A protein surface that mixes exposed hydrocarbon with charged and hydroxyl groups poses a double problem: a partner has to cover the nonpolar parts without leaving the polar ones stranded from water. The largely helical site considered here belongs to a carrier domain-containing protein from Enterobacterales, and the sequence may represent just one domain of it.

Target: MKLADFISLINTKTGMALAIEQAQEDLTTLPEWDSLTFVYLLMEIEKQQNVKIDVEQVLQCTTLNDIYKVVSHEVTESV

The starting design is an 85-residue minibinder that meets the target with its third and fourth helices.

Starting design: SIRRRLLRALSRVEASGADEGPFAGFIRALETAVAEAERRVARDGSRANRAMLRELPFLLDVARLAEPNAQHRQDVAPFFRRVLQ

Computed backbone of the complex, before any changes:
């Protein structure tokens, strides 16, 4: 999964209008981003990719790009 | 333990279809658990205790955001189960 695909997934599932450049912004600057939105995204990825994402690792992330890297590693290592 | 008490409260949420009463009880259990985790880190700053202090406030925030909407309460319960088991 490429970063652009990850951003597209977020926009599709949450109705946000994120640009790929916003992947480097601090999550606290994204007005529609919250913990509930985050959980919905995680559950959708786990369902689609049949993986378990390490919540402790994603909680240390400060940008969408950080989350993308954690998610991409879990998908790659699952099979 | 913190985890076992949370899992008992979560079981009541699951049994009720995430009804508002049991869900509010789970939120109160999370609040108590966060306070307890803070005390544990203050006494023993181990990696496990610090990880718990990161995870529990996140779960509490999710629960508070989900509480007003019955569909959100139902949707997040499996996530809580996965994290706490």
């Amino acid at each position: 999964m490429k970063l652009a695909d990850f951003i597209s997934l977020i926009n599709t599932k949450t109705g946000m209008a994120l640009a790929i450049e916003q992947a480097q912004e601090d999550l606290t600057t994204l007005p529609e981003w919250d913990s509930l939105t985050f959980v919905y995204l995680l559950m959708e990825i786990e369902k689609q990719q049949n993986v378990k994402i390490d919540v402790e690792q994603v909680l240390q992330c400060t940008t969408l790009n950080d989350i993308y890297k954690v998610v991409s590693h879990e998908v790659t290592e699952s099979v | 333990s913190i985890r076992r008490r949370l899992l008992r409260a979560l079981s009541r949420v699951e049994a009720s279809g995430a009804d508002e009463g049991p869900f509010a009880g789970f939120i109160r259990a999370l609040e108590t658990a966060v306070a307890e985790a803070e005390r544990r880190v203050a006494r023993d700053g181990s990696r496990a205790n610090r990880a718990m202090l990161r995870e529990l406030p996140f779960l509490l925030d999710v629960a508070r955001l989900a509480e007003p909407n019955a569909q959100h309460r139902q949707d997040v319960a499996p996530f809580f189960r996965r994290v706490l088991q």

Nothing here is measured experimentally; all structures and effects on binding are computed predictions. Each design is made from, and compared with, the best one so far, called the baseline. Changes are always in the binder.

The first design changes F to N at position 58 and F to M at position 79. F58, on helix 3, rests against target S35, F38, V39, V55 and L59, while F79, on helix 4, lies on target V39, M43 and V55. In the prediction, the pair appears to compromise binding severely. No reliable complex emerges. Losing both rings probably strips the nonpolar patch of its cover, though the two effects cannot be separated.

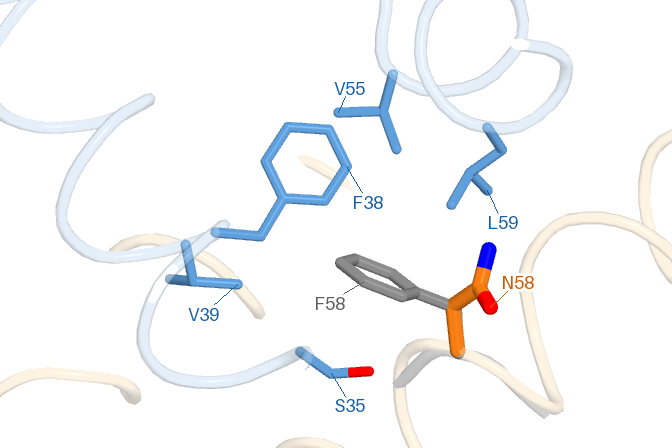
F to N at position 58, overlaid on the baseline pose near target S35, F38, V39, V55 and L59, with the old side chain gray, the new one orange and target residues blue. These views use one predicted model apiece and draw its polar contacts as dashes; the discussion ignores those that don't recur across predictions.

The next design changes F to W at position 58 and V to G at position 62, where the valine touches target S35 and V39. Predicted affinity looks essentially unaffected, and the baseline stays. W58 keeps the phenylalanine's partners and also reaches target L42, while G62 only grazes the surface. The larger ring may make up for the missing valine.

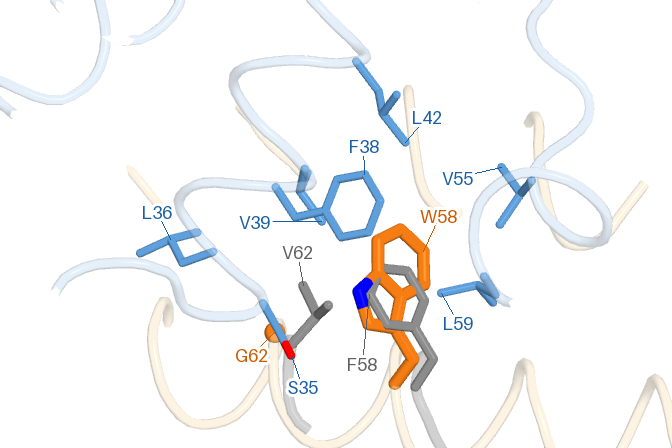
F to W at position 58 and V to G at position 62, with target S35, L36, F38, V39, L42, V55 and L59.

Another design changes F to L at position 58 and V to S at position 76, a helix 4 site that only brushes target L36 and V39. This variant is predicted to bind the target far worse. It has no dependable docked position. Leucine may be too small to replace the ring, but the polar serine could also be responsible.

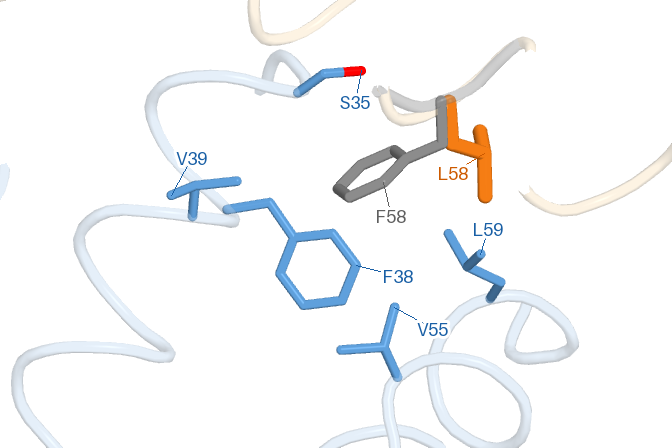
F to L at position 58, overlaid on the baseline pose near target S35, F38, V39, V55 and L59.

F to I at position 58 comes next, with L to V at position 65, where the helix 3 leucine covers target D34, S35 and L36. Under these changes, computed affinity goes down sharply. I58 retains only target L59, and V65 only target L36. Both replacements are smaller and branch close to the backbone, so hydrophobic character without reach seems insufficient.

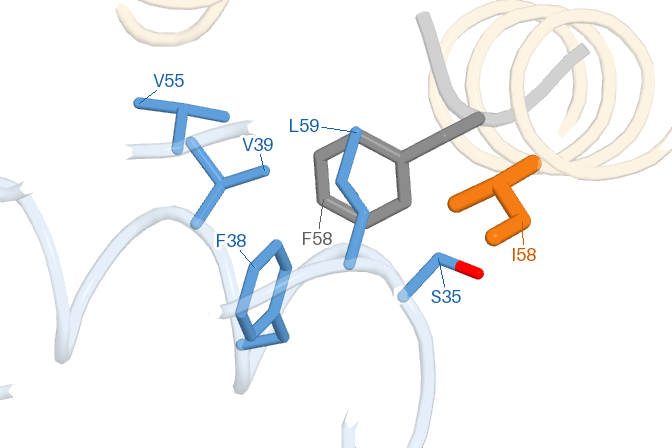
F to I at position 58, with target S35, F38, V39, V55 and L59.

D75, on helix 4, lies against target Y40 and forms a hydrogen bond with it. If D is changed to W at position 75, the predicted result is impaired binding. The tryptophan spreads over target L36, V39, Y40 and M43, but the hydrogen bond disappears and binder H72 loses touch with Y40. The added nonpolar contact apparently does not repay the disruption around the tyrosine.

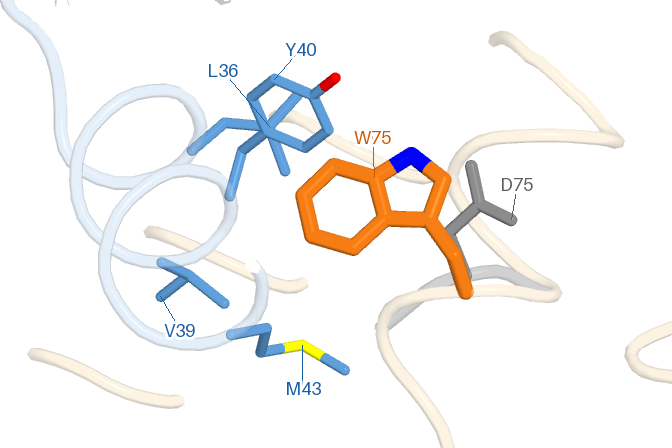
D to W at position 75, with target L36, V39, Y40 and M43.

The following design changes Q to L at position 71, at the fringe of target Y40, and F to M at position 79, the ring on target V39, M43 and V55. The modelled interaction is badly undermined. L71 remains peripheral, while M79 keeps only V39, although binder V83 now meets target V55. The likelier cause is that flexible methionine covers less than the flat ring does, but neither change is tested alone.

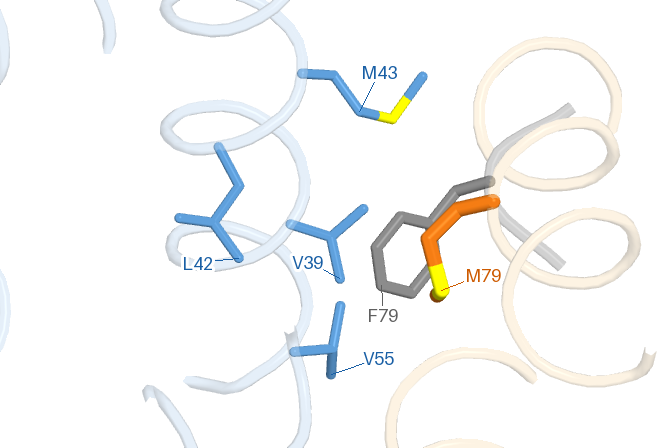
F to M at position 79, with target V39, L42, M43 and V55.

Two helix 3 changes follow: E to Q at position 55, which lies against target E56, and V to R at position 62, over target S35 and V39. Together they appear to weaken predicted binding greatly. The binder finds no convincing placement. A long, charged arginine plausibly fits poorly where a compact valine sat, although the glutamine's share is unknown.

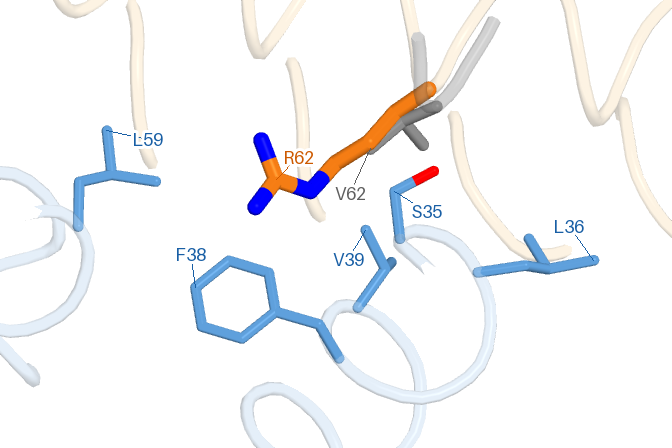
V to R at position 62, with target S35, L36, F38, V39 and L59.

The next design changes only E to L at position 55, replacing the glutamate that rests on target E56. The prediction signals an affinity gain, and this design becomes the baseline. L55 lies against target L59 instead. The change probably relieves repulsion between neighboring carboxylates while extending the nonpolar cover.

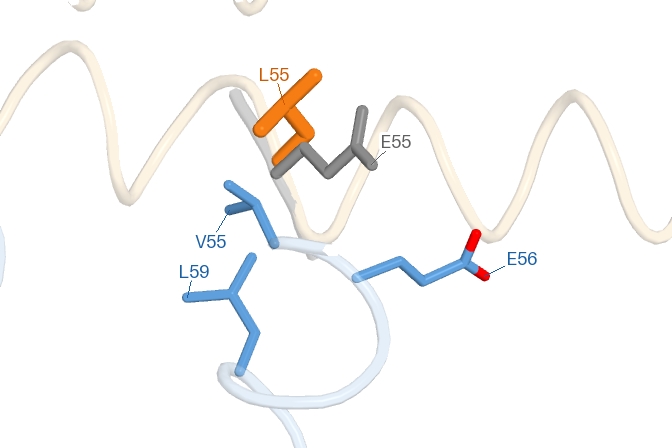
E to L at position 55, with target V55, E56 and L59.

On this baseline, L to I at position 55 alters the contact with target L59, and H to F at position 72 replaces a helix 4 ring lying on target L36 and Y40. The variant is expected to bind about as well and is not kept. F72 has the histidine's partners, while I55 only skims target E56 and L59 and binder F58 picks up target V55. Being nonpolar and uncharged may matter more at position 55 than an exact fit.

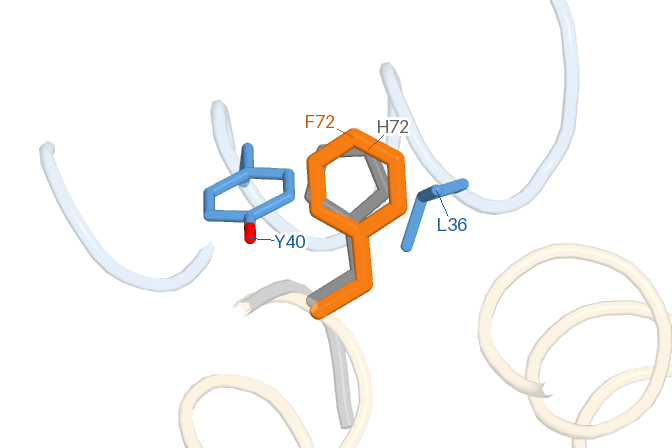
H to F at position 72, with target L36 and Y40.

A to G at position 35 concerns a helix 2 residue with no lasting target contact. Computed affinity holds steady, and the baseline stands. The glycine is also clear of the target, which probably explains the indifference.

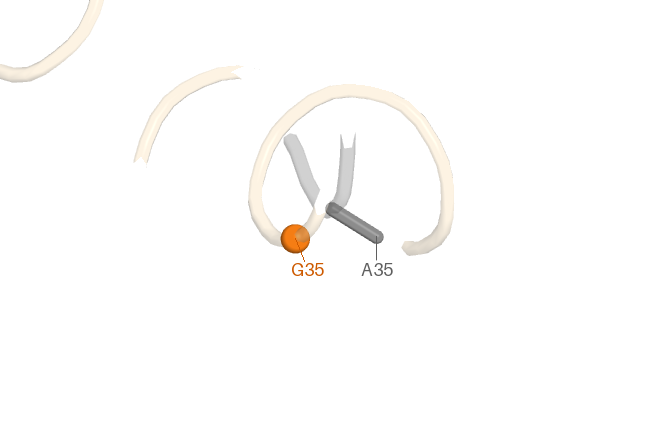
A to G at position 35, with no target residue near enough to draw.

L65 covers target D34, S35 and L36, and D75 hydrogen-bonds to target Y40. If L to Q at position 65 and D to Q at position 75 are introduced, binding is predicted to suffer. Q75 preserves the bond to Y40, and Q65 stays on D34 and L36 and adds a hydrogen bond to S35, but binder D61 no longer nestles against that serine. A new hydrogen bond need not repay the loss of a leucine's nonpolar surface, though either change could be the cause.

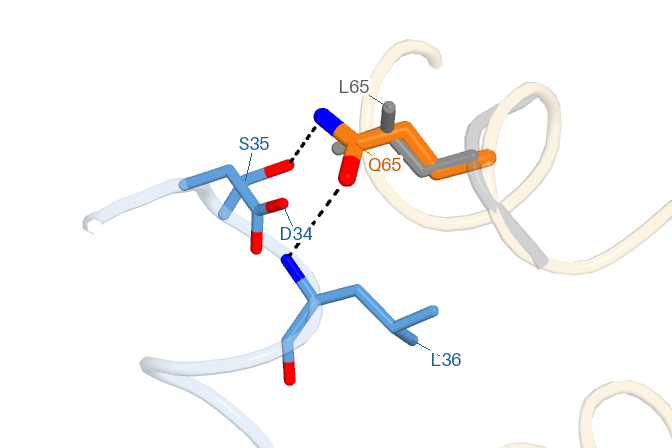
L to Q at position 65, with target D34, S35 and L36.

E to Y at position 67 replaces a helix 3 residue that has no regular partner on the target. The modelled interaction is undisturbed, and the baseline is retained. The tyrosine finds no partner either, so its ring presumably has nothing to offer the interface.

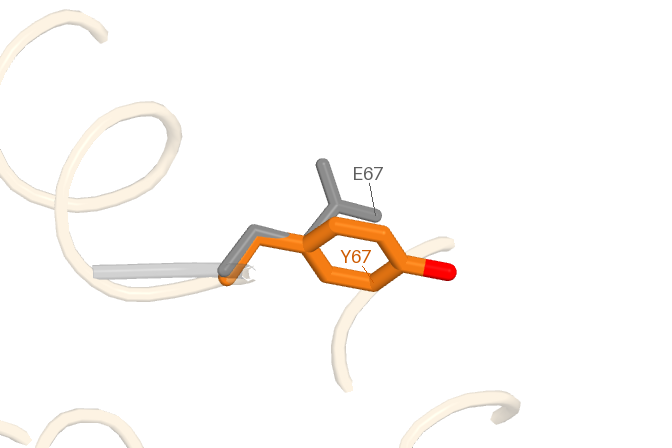
E to Y at position 67, with no target residue close enough to show.

H to S at position 72 removes the ring on target L36 and Y40. The change appears neutral for predicted binding and is not adopted. S72 hardly reaches either residue. Since phenylalanine is also tolerated here, this contact probably contributes little.

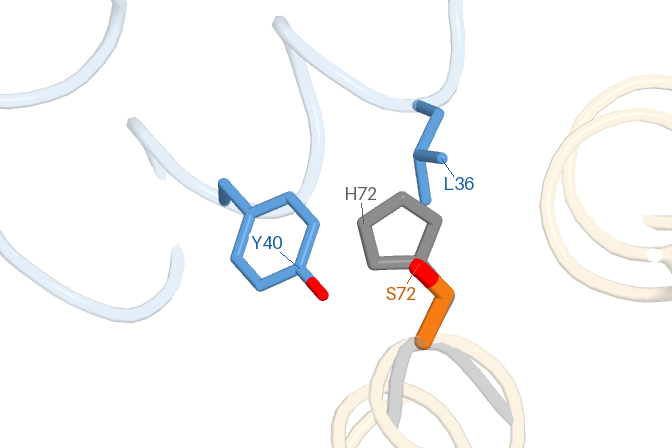
H to S at position 72, with target L36 and Y40.

The next design combines A to F at position 51, where the helix 3 alanine touches target E56, with E to Y at position 67, away from the interface. The computation points to higher affinity, and both changes enter the baseline. F51 lies against E56, binder R47 gains a salt bridge to the same glutamate, and Y67 still has no partner. Because the tyrosine alone makes no evident difference, F51 is the likely source, perhaps by covering the glutamate's hydrocarbon stem while leaving its charged tip free to pair.

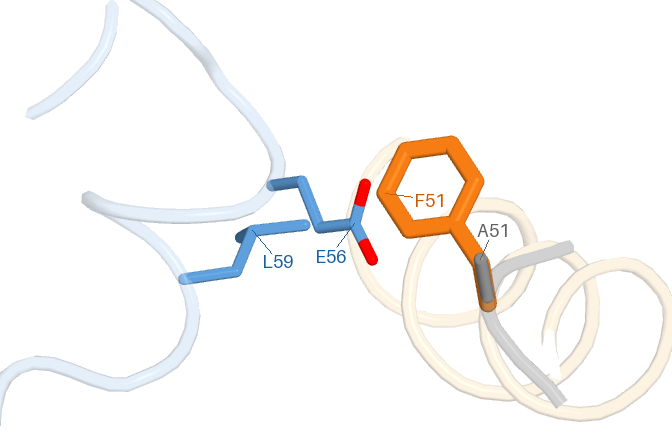
A to F at position 51, with target E56 and L59.

A to P at position 70 alters a helix 4 residue that makes no consistent target contact. The variant is predicted to bind about equally well, so the baseline remains. P70 is likewise out of contact. Proline often disrupts helices, but this position seems to accommodate it.

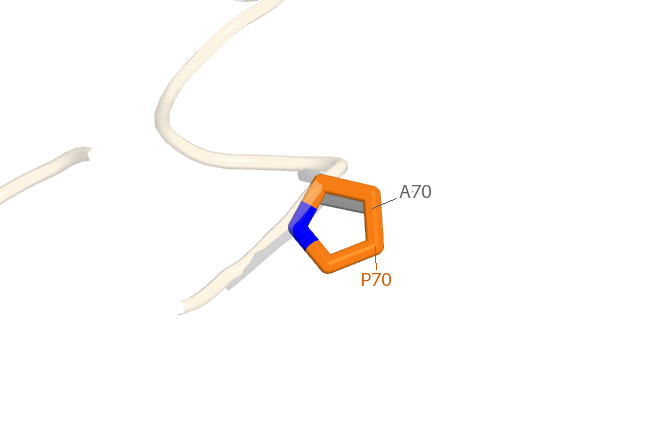
A to P at position 70, with no target residue within drawing range.

Another design changes R to K at position 3, on helix 1, and R to I at position 73, on helix 4; neither arginine engages the target steadily. Expected affinity stays level, and neither change is kept. The new residues also stay off the target. Binder H72 gains a hydrogen bond to target Y40, evidently with little effect.

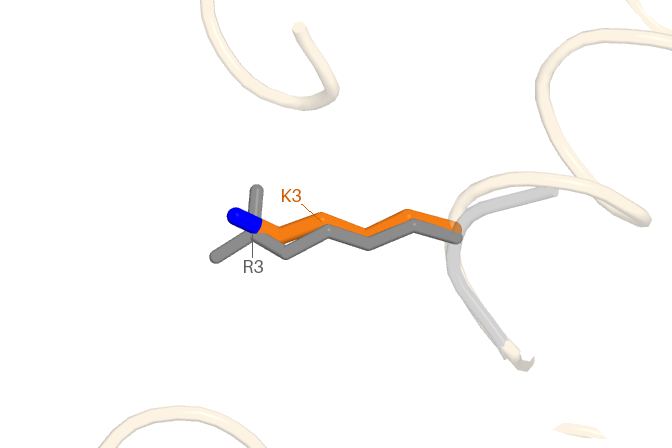
R to K at position 3, with no target residue nearby to draw.

A66, on helix 3, just grazes target L36. If A is changed to L at position 66, the predicted verdict is weaker binding. The leucine does settle against L36, and binder V76 reaches target Y40, but L65 loses target S35, H72 loses target L36 and F79 loses target V55. The extra bulk seems to shift the binder off its established contacts.

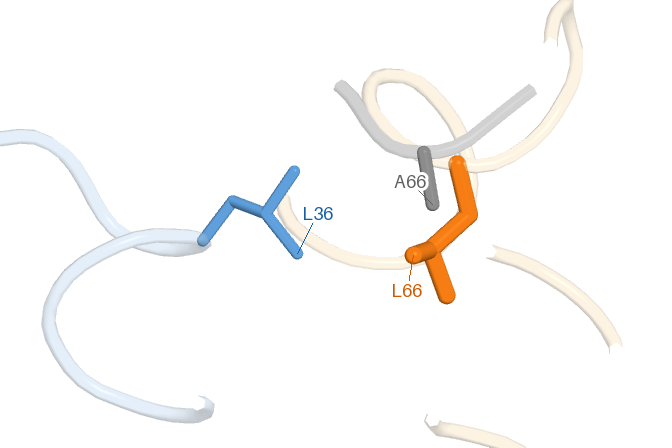
A to L at position 66, with target L36.

V to D at position 76 replaces the valine that lightly touches target L36 and V39. With this change, the modelled interaction is severely undermined. D76 makes only glancing contact with target L36, V39 and Y40, while D75 loses its hydrogen bond to Y40 and F79 slips off target V55. A carboxylate beside nonpolar residues probably gives up water without compensation, and it may also repel the neighboring D75.

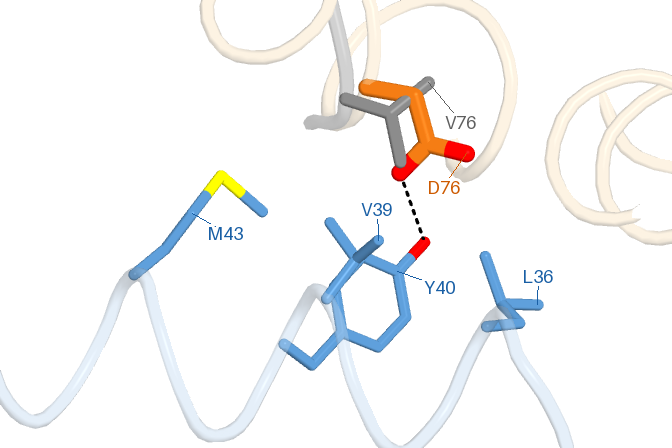
V to D at position 76, with target L36, V39, Y40 and M43.

The best design overall carries A to F at position 51, E to L at position 55 and E to Y at position 67. It is predicted to bind better than the starting design, with a confidently modelled interface.

Final design: SIRRRLLRALSRVEASGADEGPFAGFIRALETAVAEAERRVARDGSRANRFMLRLLPFLLDVARLAYPNAQHRQDVAPFFRRVLQ

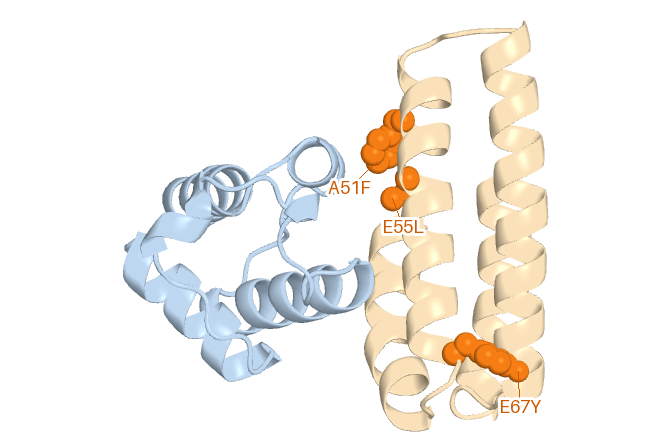
The final complex, with the target pale blue, the binder pale orange and the side chains that differ from the start as orange spheres.

For this target, the predictions favor large aromatic side chains at binder positions 58 and 79, covering the patch formed by target F38, V39, M43, V55 and L59. Every design with a nonaromatic residue at either position fares far worse, although each also has a second change. Around this core, they favor a nonpolar residue at 55 near target L59, phenylalanine at 51 against target E56, a small residue at 62 and leucine at 65 over target L36. The preferred design rings these with polar contacts: R47 to target E56, D61 to target S35, D75 to target Y40, and R82 to target E46 and the backbone of I53. Of these, only position 75 is varied directly.

The predictions disfavor an acid at 55 or 76, added bulk at 66, tryptophan at 75 and probably arginine at 62. Position 72 is permissive, as are the positions tested away from the interface. Added contact seems to help only when it leaves the aromatic core and its polar border in place.